# Nanobody swaps against a Priestia DUF2521 family protein

Target, the DUF2521 family protein from Priestia: MTVITTFKERRREKEMKYERKVMSGISLEKLYKEMMRYFQPLMFYSTKNNRSVEEGCLDIAVEAFLLGAKYSRFGYYGEQEEKVRARSEKEGKKLVSALFDYLSFWTEDHYELPTGDGLYMLCEAYVDGWWTEGFRFGKKRYALKLS

Starting nanobody, numbered sequentially along the chain: QVQLVESGGGLVQAGGSLRLSCAVSGRTSSIGAMGWFRQAPGKEREFVAGIDLSDGSTYVADSAKGRFTISRDNAKNSVYLQMDSLKPEDTALYYCAAAGGNLDTTKGLAGLYYYWGQGTQVTVSS

Predicted complex (target, then binder):
Amino acid sequence: MTVITTFKERRREKEMKYERKVMSGISLEKLYKEMMRYFQPLMFYSTKNNRSVEEGCLDIAVEAFLLGAKYSRFGYYGEQEEKVRARSEKEGKKLVSALFDYLSFWTEDHYELPTGDGLYMLCEAYVDGWWTEGFRFGKKRYALKLS
Amino acid sequence: QVQLVESGGGLVQAGGSLRLSCAVSGRTSSIGAMGWFRQAPGKEREFVAGIDLSDGSTYVADSAKGRFTISRDNAKNSVYLQMDSLKPEDTALYYCAAAGGNLDTTKGLAGLYYYWGQGTQVTVSS
Repeated sequence: MTVITTFKERRREKEMKYERKVMSGISLEKLYKEMMRYFQPLMFYSTKNNRSVEEGCLDIAVEAFLLGAKYSRFGYYGEQEEKVRARSEKEGKKLVSALFDYLSFWTEDHYELPTGDGLYMLCEAYVDGWWTEGFRFGKKRYALKLS
Repeated sequence: QVQLVESGGGLVQAGGSLRLSCAVSGRTSSIGAMGWFRQAPGKEREFVAGIDLSDGSTYVADSAKGRFTISRDNAKNSVYLQMDSLKPEDTALYYCAAAGGNLDTTKGLAGLYYYWGQGTQVTVSS
């Protein structure tokens, strides 16, 4: 017998999924807030067409955060943030490309939505922002483990 | 626009094999990668295996490596998951999913798959 999950139970499961993956370094509320800040027009379009693009944006945010955290030890030992970001550049570009391809699918027929270079720049900024959050969180966590 | 229909699930004893099929119909030109995901009750959806539709490369999750093989048949617009050496831990609802980007960038990120099937149940008894 399949148990039917309520809306509240599904939201709580999502909270545990995402917040656990980032070791509580960010809240689901912040994930949604940043998603809306960058991609609000796509979220409105998605709602009108009964499509959900939010999971893709949230998954990429978590991956970007974890990527920044993965490299944070270099920053703790003194390497400049920009140089550390360059170490992960190939991985970061893969995240940007994945998000861009995903969102481009949803903007195909809507001239008011960001497309092409404009959309790519939004994806870069979104990924970079979460990379930075993860990098800074990881540095703090590494410092606490050593103290 | 794209419809995915899974089949081939069922009850099997531990150590046995099953082959899942995913029939793809509709506007398939927009699909770059396909994957199999699974979800056991009370657990998060888990990536199992994926295949890139342009170059045929595959990616199998660590939990399934050496036991599961993903393949495709372009003539039938179908993707298959061959599951060997099944364990009770493999018991789950198995979903076929499709994404627009290639496998190298999409990987196992469920949120980047925008077409999903209804799922087919796999139950492995001890």

All structures and outcomes below were computed, and none was verified by measurement.

## Arginine 27 to threonine, leucine 112 to phenylalanine

The predicted outcome of this pair was a large loss of binding. In the parent, CDR1 Arg27 formed a salt bridge with target Glu108, and CDR3 Leu112 rested against target Gly56, Ile60 and Tyr102. The variant could not be placed reliably, and neither swap could be blamed alone.

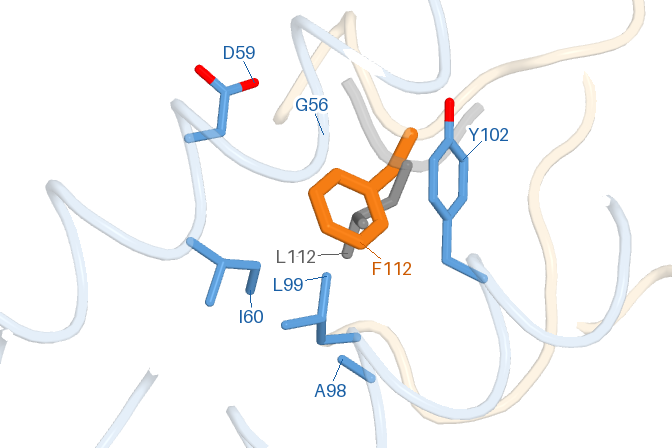
Leucine 112 to phenylalanine near target Ile60 and Tyr102, with the old side chain gray, the new one orange and target residues blue. Throughout, dashed lines are the polar contacts of just the one model drawn; the text follows the consensus of the predictions, so the two can differ.

## Leucine 109 to phenylalanine

This CDR3 swap sharply lowered predicted affinity. Leu109 had leaned on target Glu63, and the variant had no dependable binding mode, perhaps because a rigid ring did not fit there.

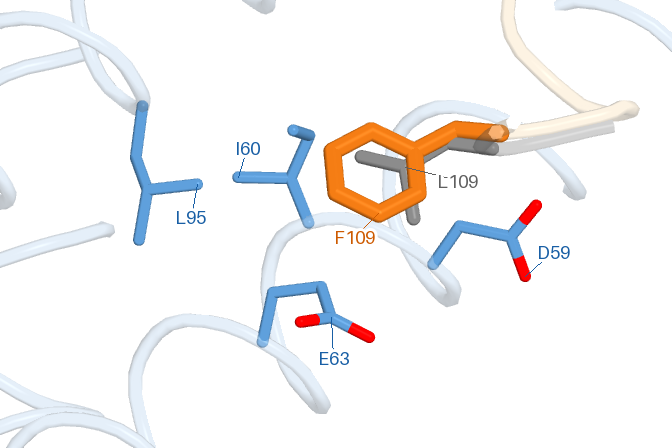
Leucine 109 to phenylalanine near target Ile60, Glu63 and Leu95.

## Tyrosine 114 to histidine

This CDR3 variant was modelled as an improved binder and became the parent. Like tyrosine, His114 lay against target Tyr102, Phe105 and Trp106, but it added a hydrogen bond to the Tyr102 backbone. The smaller ring probably suited this aromatic patch while bringing a polar nitrogen within reach of the main chain.

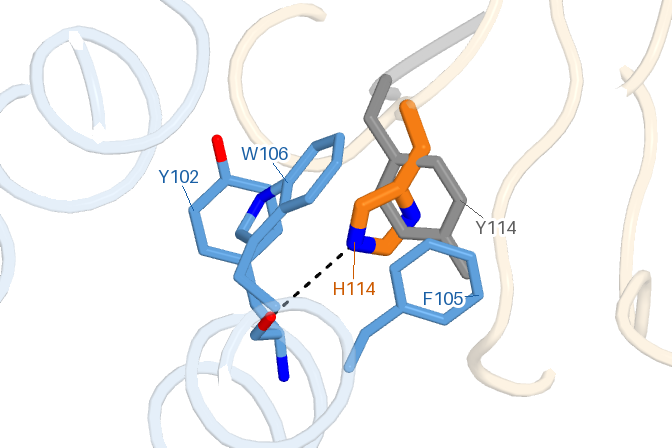
Tyrosine 114 to histidine near target Tyr102, Phe105 and Trp106.

## Tyrosine 113 to aspartate

The computed outcome of this CDR3 swap was a large loss of binding, with no trustworthy placement. Tyr113 had only grazed target Arg51, so its contacts did not explain the loss. It may have supported the loop's shape.

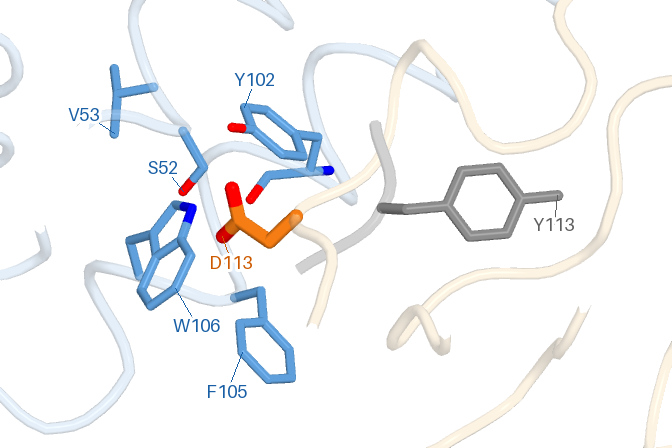
Tyrosine 113 to aspartate, overlaid on the parent's pose, near target Ser52, Val53 and Trp106.

## Serine 30 to aspartate, glycine 111 to asparagine

Together these swaps greatly lowered predicted affinity and left the complex uncertain. CDR1 Ser30 had merely brushed target Phe105. The backbone of CDR3 Gly111 had hydrogen-bonded to the target's Gly56 backbone, Asp59 and Tyr102, an approach that probably left little room for a side chain.

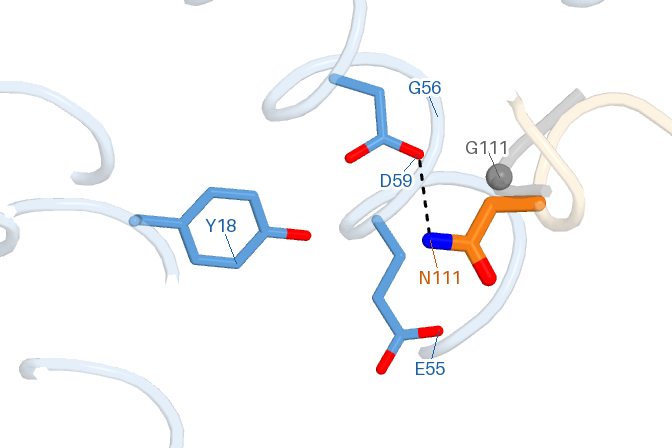
Glycine 111 to asparagine near target Glu55, Gly56 and Asp59.

## Serine 30 to arginine, glycine 111 to aspartate

This variant was modelled as a severely compromised binder with no settled orientation. It altered the same light contact at Ser30 and close backbone contact at Gly111. Aspartate may have been both crowded and repelled near target Asp59, though its effect was not isolated.

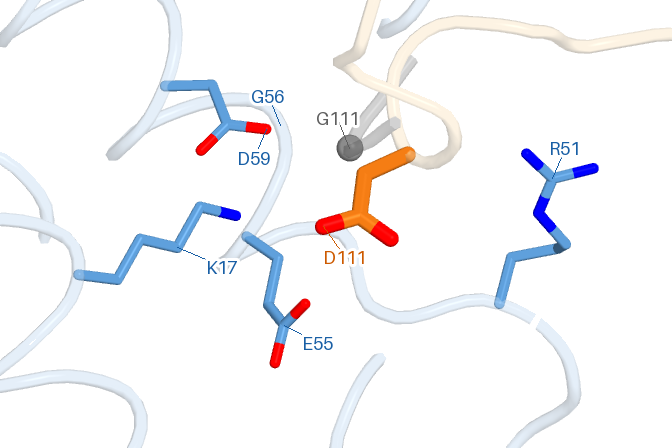
Glycine 111 to aspartate near target Glu55, Gly56 and Asp59.

## Glycine 111 to phenylalanine

The predicted outcome of this single swap was a large loss of binding. No credible arrangement replaced the backbone hydrogen bonds of Gly111. Together with the asparagine and aspartate variants, this suggested that having no side chain let the loop reach the target helix.

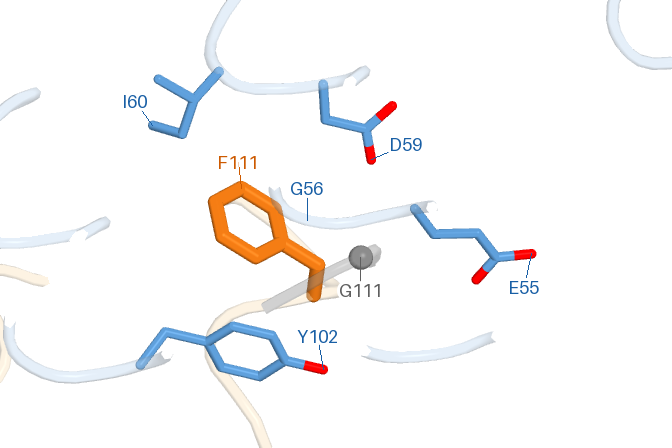
Glycine 111 to phenylalanine near target Gly56, Asp59 and Tyr102.

## Serine 30 to arginine, threonine 105 to glutamate

These swaps raised predicted affinity, and both were carried forward. Where serine had hardly reached target Phe105, Arg30 lay against it, hydrogen-bonded to its backbone and formed a salt bridge with target Glu108. In CDR3, Glu105 kept threonine's contact with target Ala98 and added Ser97, but sat near the like charge of target Asp101. Arginine's reach and charge offered a plausible explanation, although neither swap was tested alone.

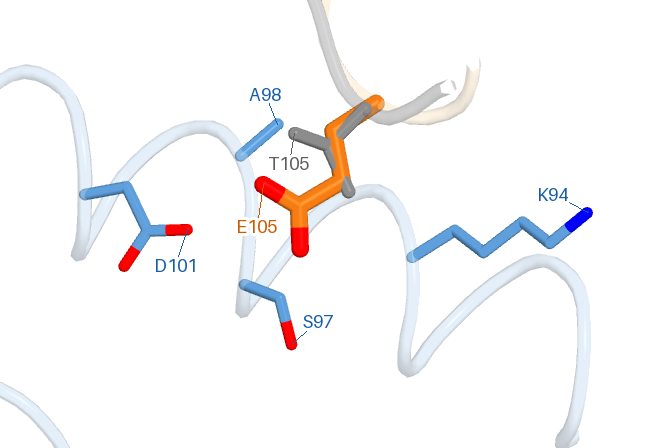
Threonine 105 to glutamate near target Lys94, Ser97, Ala98 and Asp101.

## Glutamate 105 to proline, histidine 114 to tyrosine

This variant was predicted to be a much weaker binder, and it shifted on the target. Pro105 made no lasting contact, while Tyr114 still met target Tyr102 and Phe105 but lost Trp106 and the backbone hydrogen bond. Binder Arg30 lost its hydrogen bond too, and binder Asp104 its salt bridge to target Lys94. New contacts from binder Asn102 to target Ser97 and Asp101, and from binder Lys107 to target Glu63, apparently did not compensate.

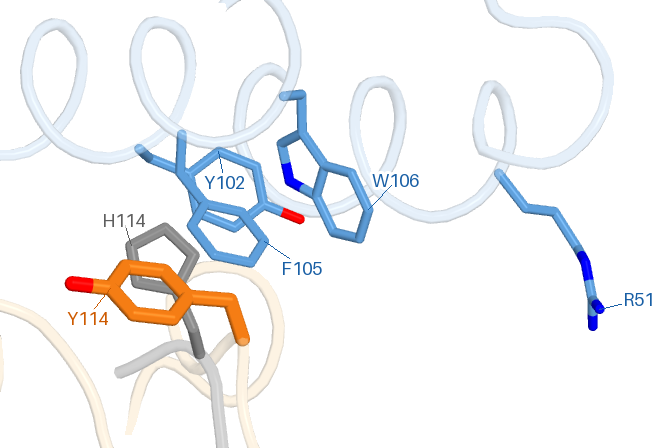
Histidine 114 to tyrosine near target Tyr102, Phe105 and Trp106.

## Alanine 110 to arginine

The computed outcome of this CDR3 swap was a large loss of binding. Ala110 had skimmed target Asp59, whereas Arg110 formed a salt bridge with target Glu63. The nanobody moved, separating its Asp104 from target Lys94 and its Glu105 from target Ala98 and Asp101. Accommodating arginine probably cost more than the new charge pair returned.

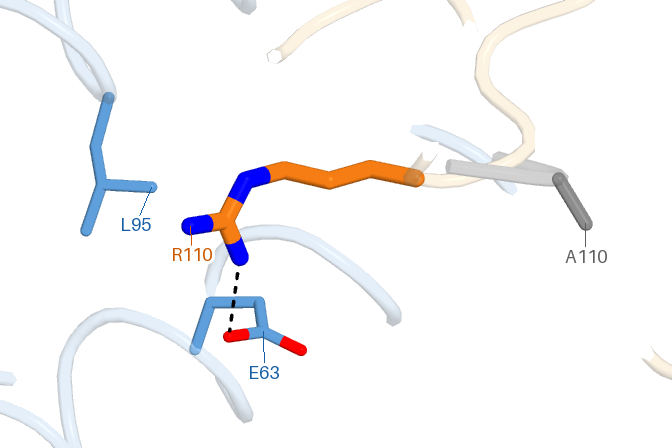
Alanine 110 to arginine, with the parent overlaid on the new pose, near target Glu63 and Leu95.

## Leucine 112 to glutamine, tyrosine 115 to leucine

These CDR3 swaps steeply lowered predicted affinity, and no convincing complex emerged. Leu112 had nestled against target Gly56, Ile60 and Tyr102, and Tyr115 against target Phe105 and Trp106. Adding a polar amide or removing a ring could each have weakened this largely hydrophobic packing.

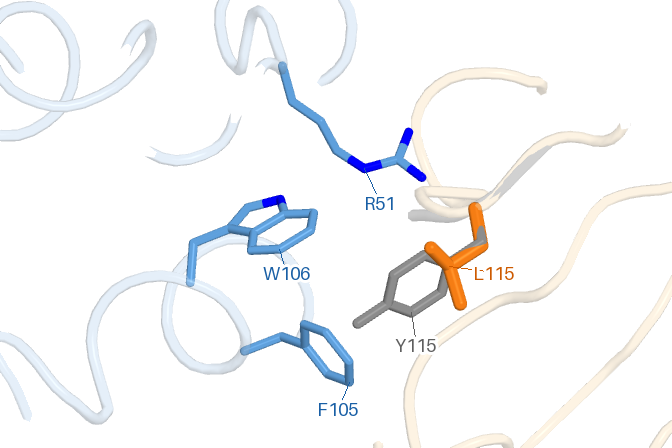
Tyrosine 115 to leucine, overlaid on the parent's pose, near target Arg51, Phe105 and Trp106.

## Glycine 100 to phenylalanine

This CDR3 variant was modelled as a badly compromised binder. Phe100 pressed against target Phe105, which glycine had scarcely contacted. However, binder Arg30 lost its packing and hydrogen bond there, and binder His114 lost target Trp106, suggesting that the ring displaced more useful contacts.

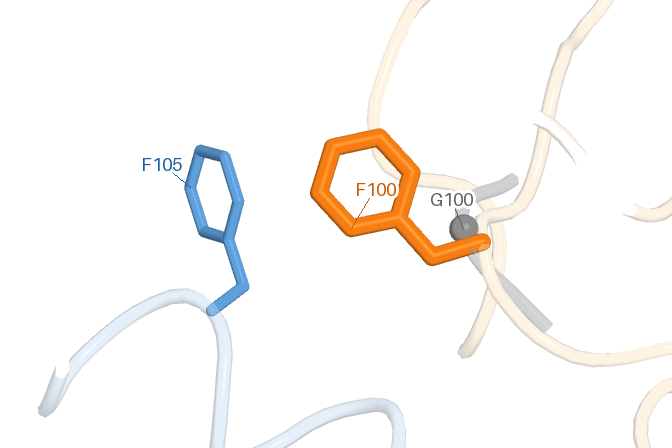
Glycine 100 to phenylalanine near target Phe105.

## Glycine 108 to arginine

The predicted outcome of this CDR3 swap was a gain in binding, and the variant became the parent. Gly108 had no consistent partner, while Arg108 formed a salt bridge with target Glu63. Binder Glu105 took over target Lys94 from Asp104, binder Thr106 replaced Glu105 against target Ala98, and framework Glu44 lost contact with target Lys17. Position 108 seemed to offer a less disruptive route to Glu63 than position 110.

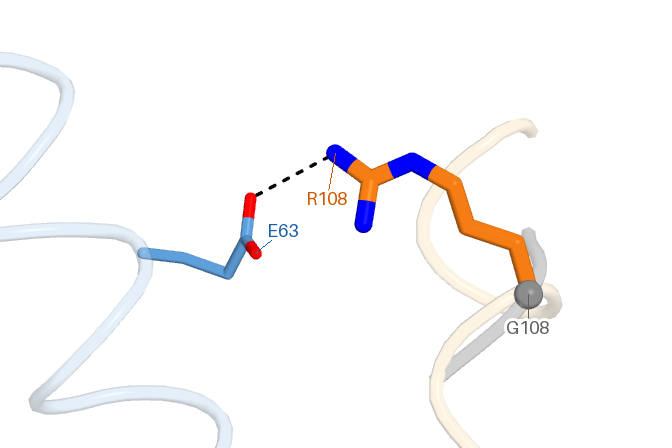
Glycine 108 to arginine near target Glu63.

## Tyrosine 115 to glutamate

This swap lowered predicted affinity. Glu115 traded contact with target Phe105 and Trp106 for a salt bridge to target Lys48. Binder His114 lost its packing and hydrogen bond with target Tyr102, although binder Glu44 regained target Lys17. The tyrosine ring may have helped hold its neighbour in place.

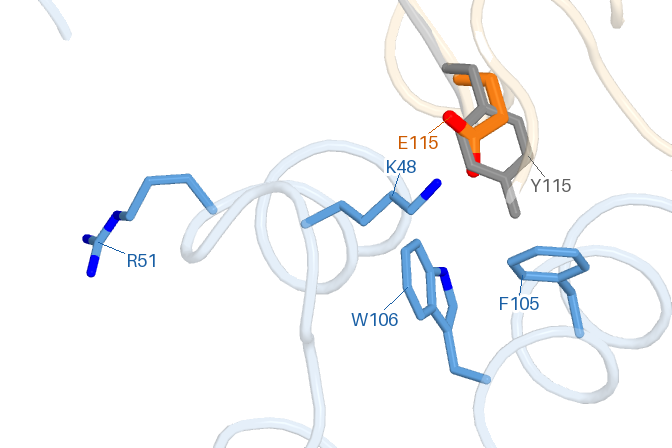
Tyrosine 115 to glutamate near target Lys48, Phe105 and Trp106.

## Tyrosine 115 to tryptophan

This variant was modelled as a weaker binder. Trp115 kept target Phe105 but not Trp106, and binder Arg30 lost its hydrogen bond to the Phe105 backbone, while binder Glu44 again met target Lys17. The larger ring probably fitted less well than tyrosine.

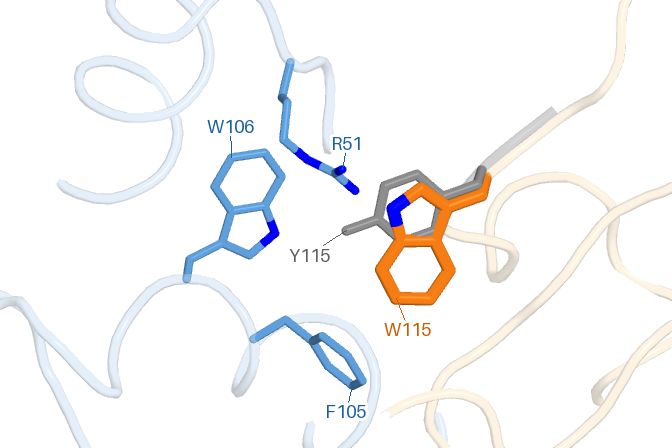
Tyrosine 115 to tryptophan near target Arg51, Phe105 and Trp106.

## Arginine 30 to serine, leucine 112 to tyrosine

The computed outcome of this pair was a large loss of binding, with the nanobody's position unresolved. Serine lacked the length and charge with which Arg30 engaged target Phe105 and Glu108. Tyrosine may also have overfilled leucine's place against target Ile60 and Tyr102, but the two effects could not be separated.

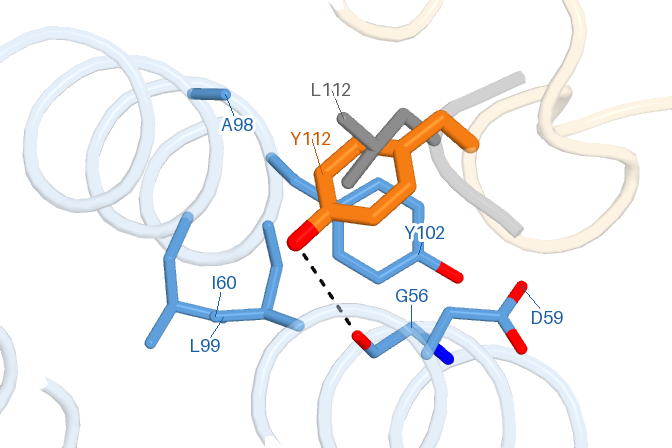
Leucine 112 to tyrosine near target Ile60, Leu99 and Tyr102.

## Glycine 111 to phenylalanine in the Arg108 parent

On this parent, the swap again sharply lowered predicted affinity and gave no reliable complex. The Gly111 backbone had still been hydrogen-bonded to target Gly56 and Asp59, so the same lack of room probably applied.

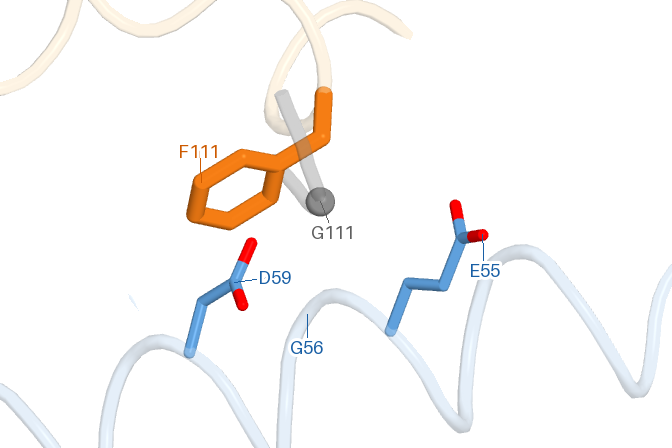
Glycine 111 to phenylalanine near target Glu55, Gly56 and Asp59.

## The combined swaps

The best design carried serine 30 to arginine, threonine 105 to glutamate, glycine 108 to arginine and tyrosine 114 to histidine. It was predicted to bind far better than the starting nanobody, with a confidently modelled interface.

Final sequence: QVQLVESGGGLVQAGGSLRLSCAVSGRTSRIGAMGWFRQAPGKEREFVAGIDLSDGSTYVADSAKGRFTISRDNAKNSVYLQMDSLKPEDTALYYCAAAGGNLDETKRLAGLYHYWGQGTQVTVSS

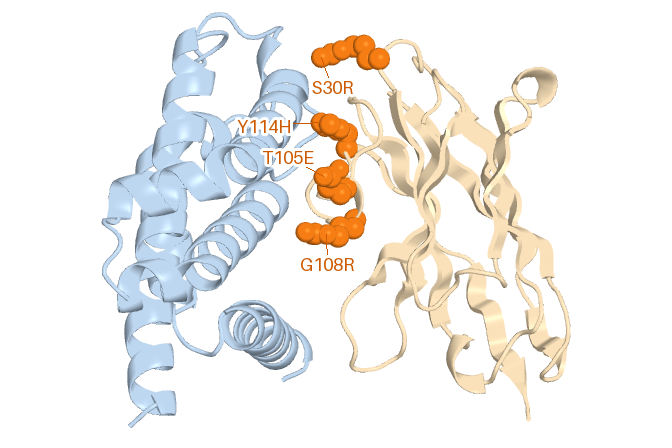
The final complex, with the target pale blue, the nanobody pale orange and the side chains that differ from the start as orange spheres.

The predictions favored an interface carried by CDR3, with glycine at 111 for backbone bonding to target Gly56 and Asp59, leucine at 109 against target Glu63, and leucine at 112 against target Ile60 and Tyr102. Histidine at 114 and tyrosine at 115 best suited the target's aromatic patch of Tyr102, Phe105 and Trp106. Around this core they favored long, complementary charges: binder Arg30 for target Glu108, binder Glu105 for target Lys94, and binder Arg108 for target Glu63.

They disfavored every side chain tried at binder position 111, added bulk at 100, 109 or 110, aspartate at 113, and the replacements tried for Tyr115. Variants that changed Leu112 also fared poorly, though always alongside another swap. A new salt bridge or ring contact was not expected to help when it shifted the nanobody or loosened its hold on the aromatic patch.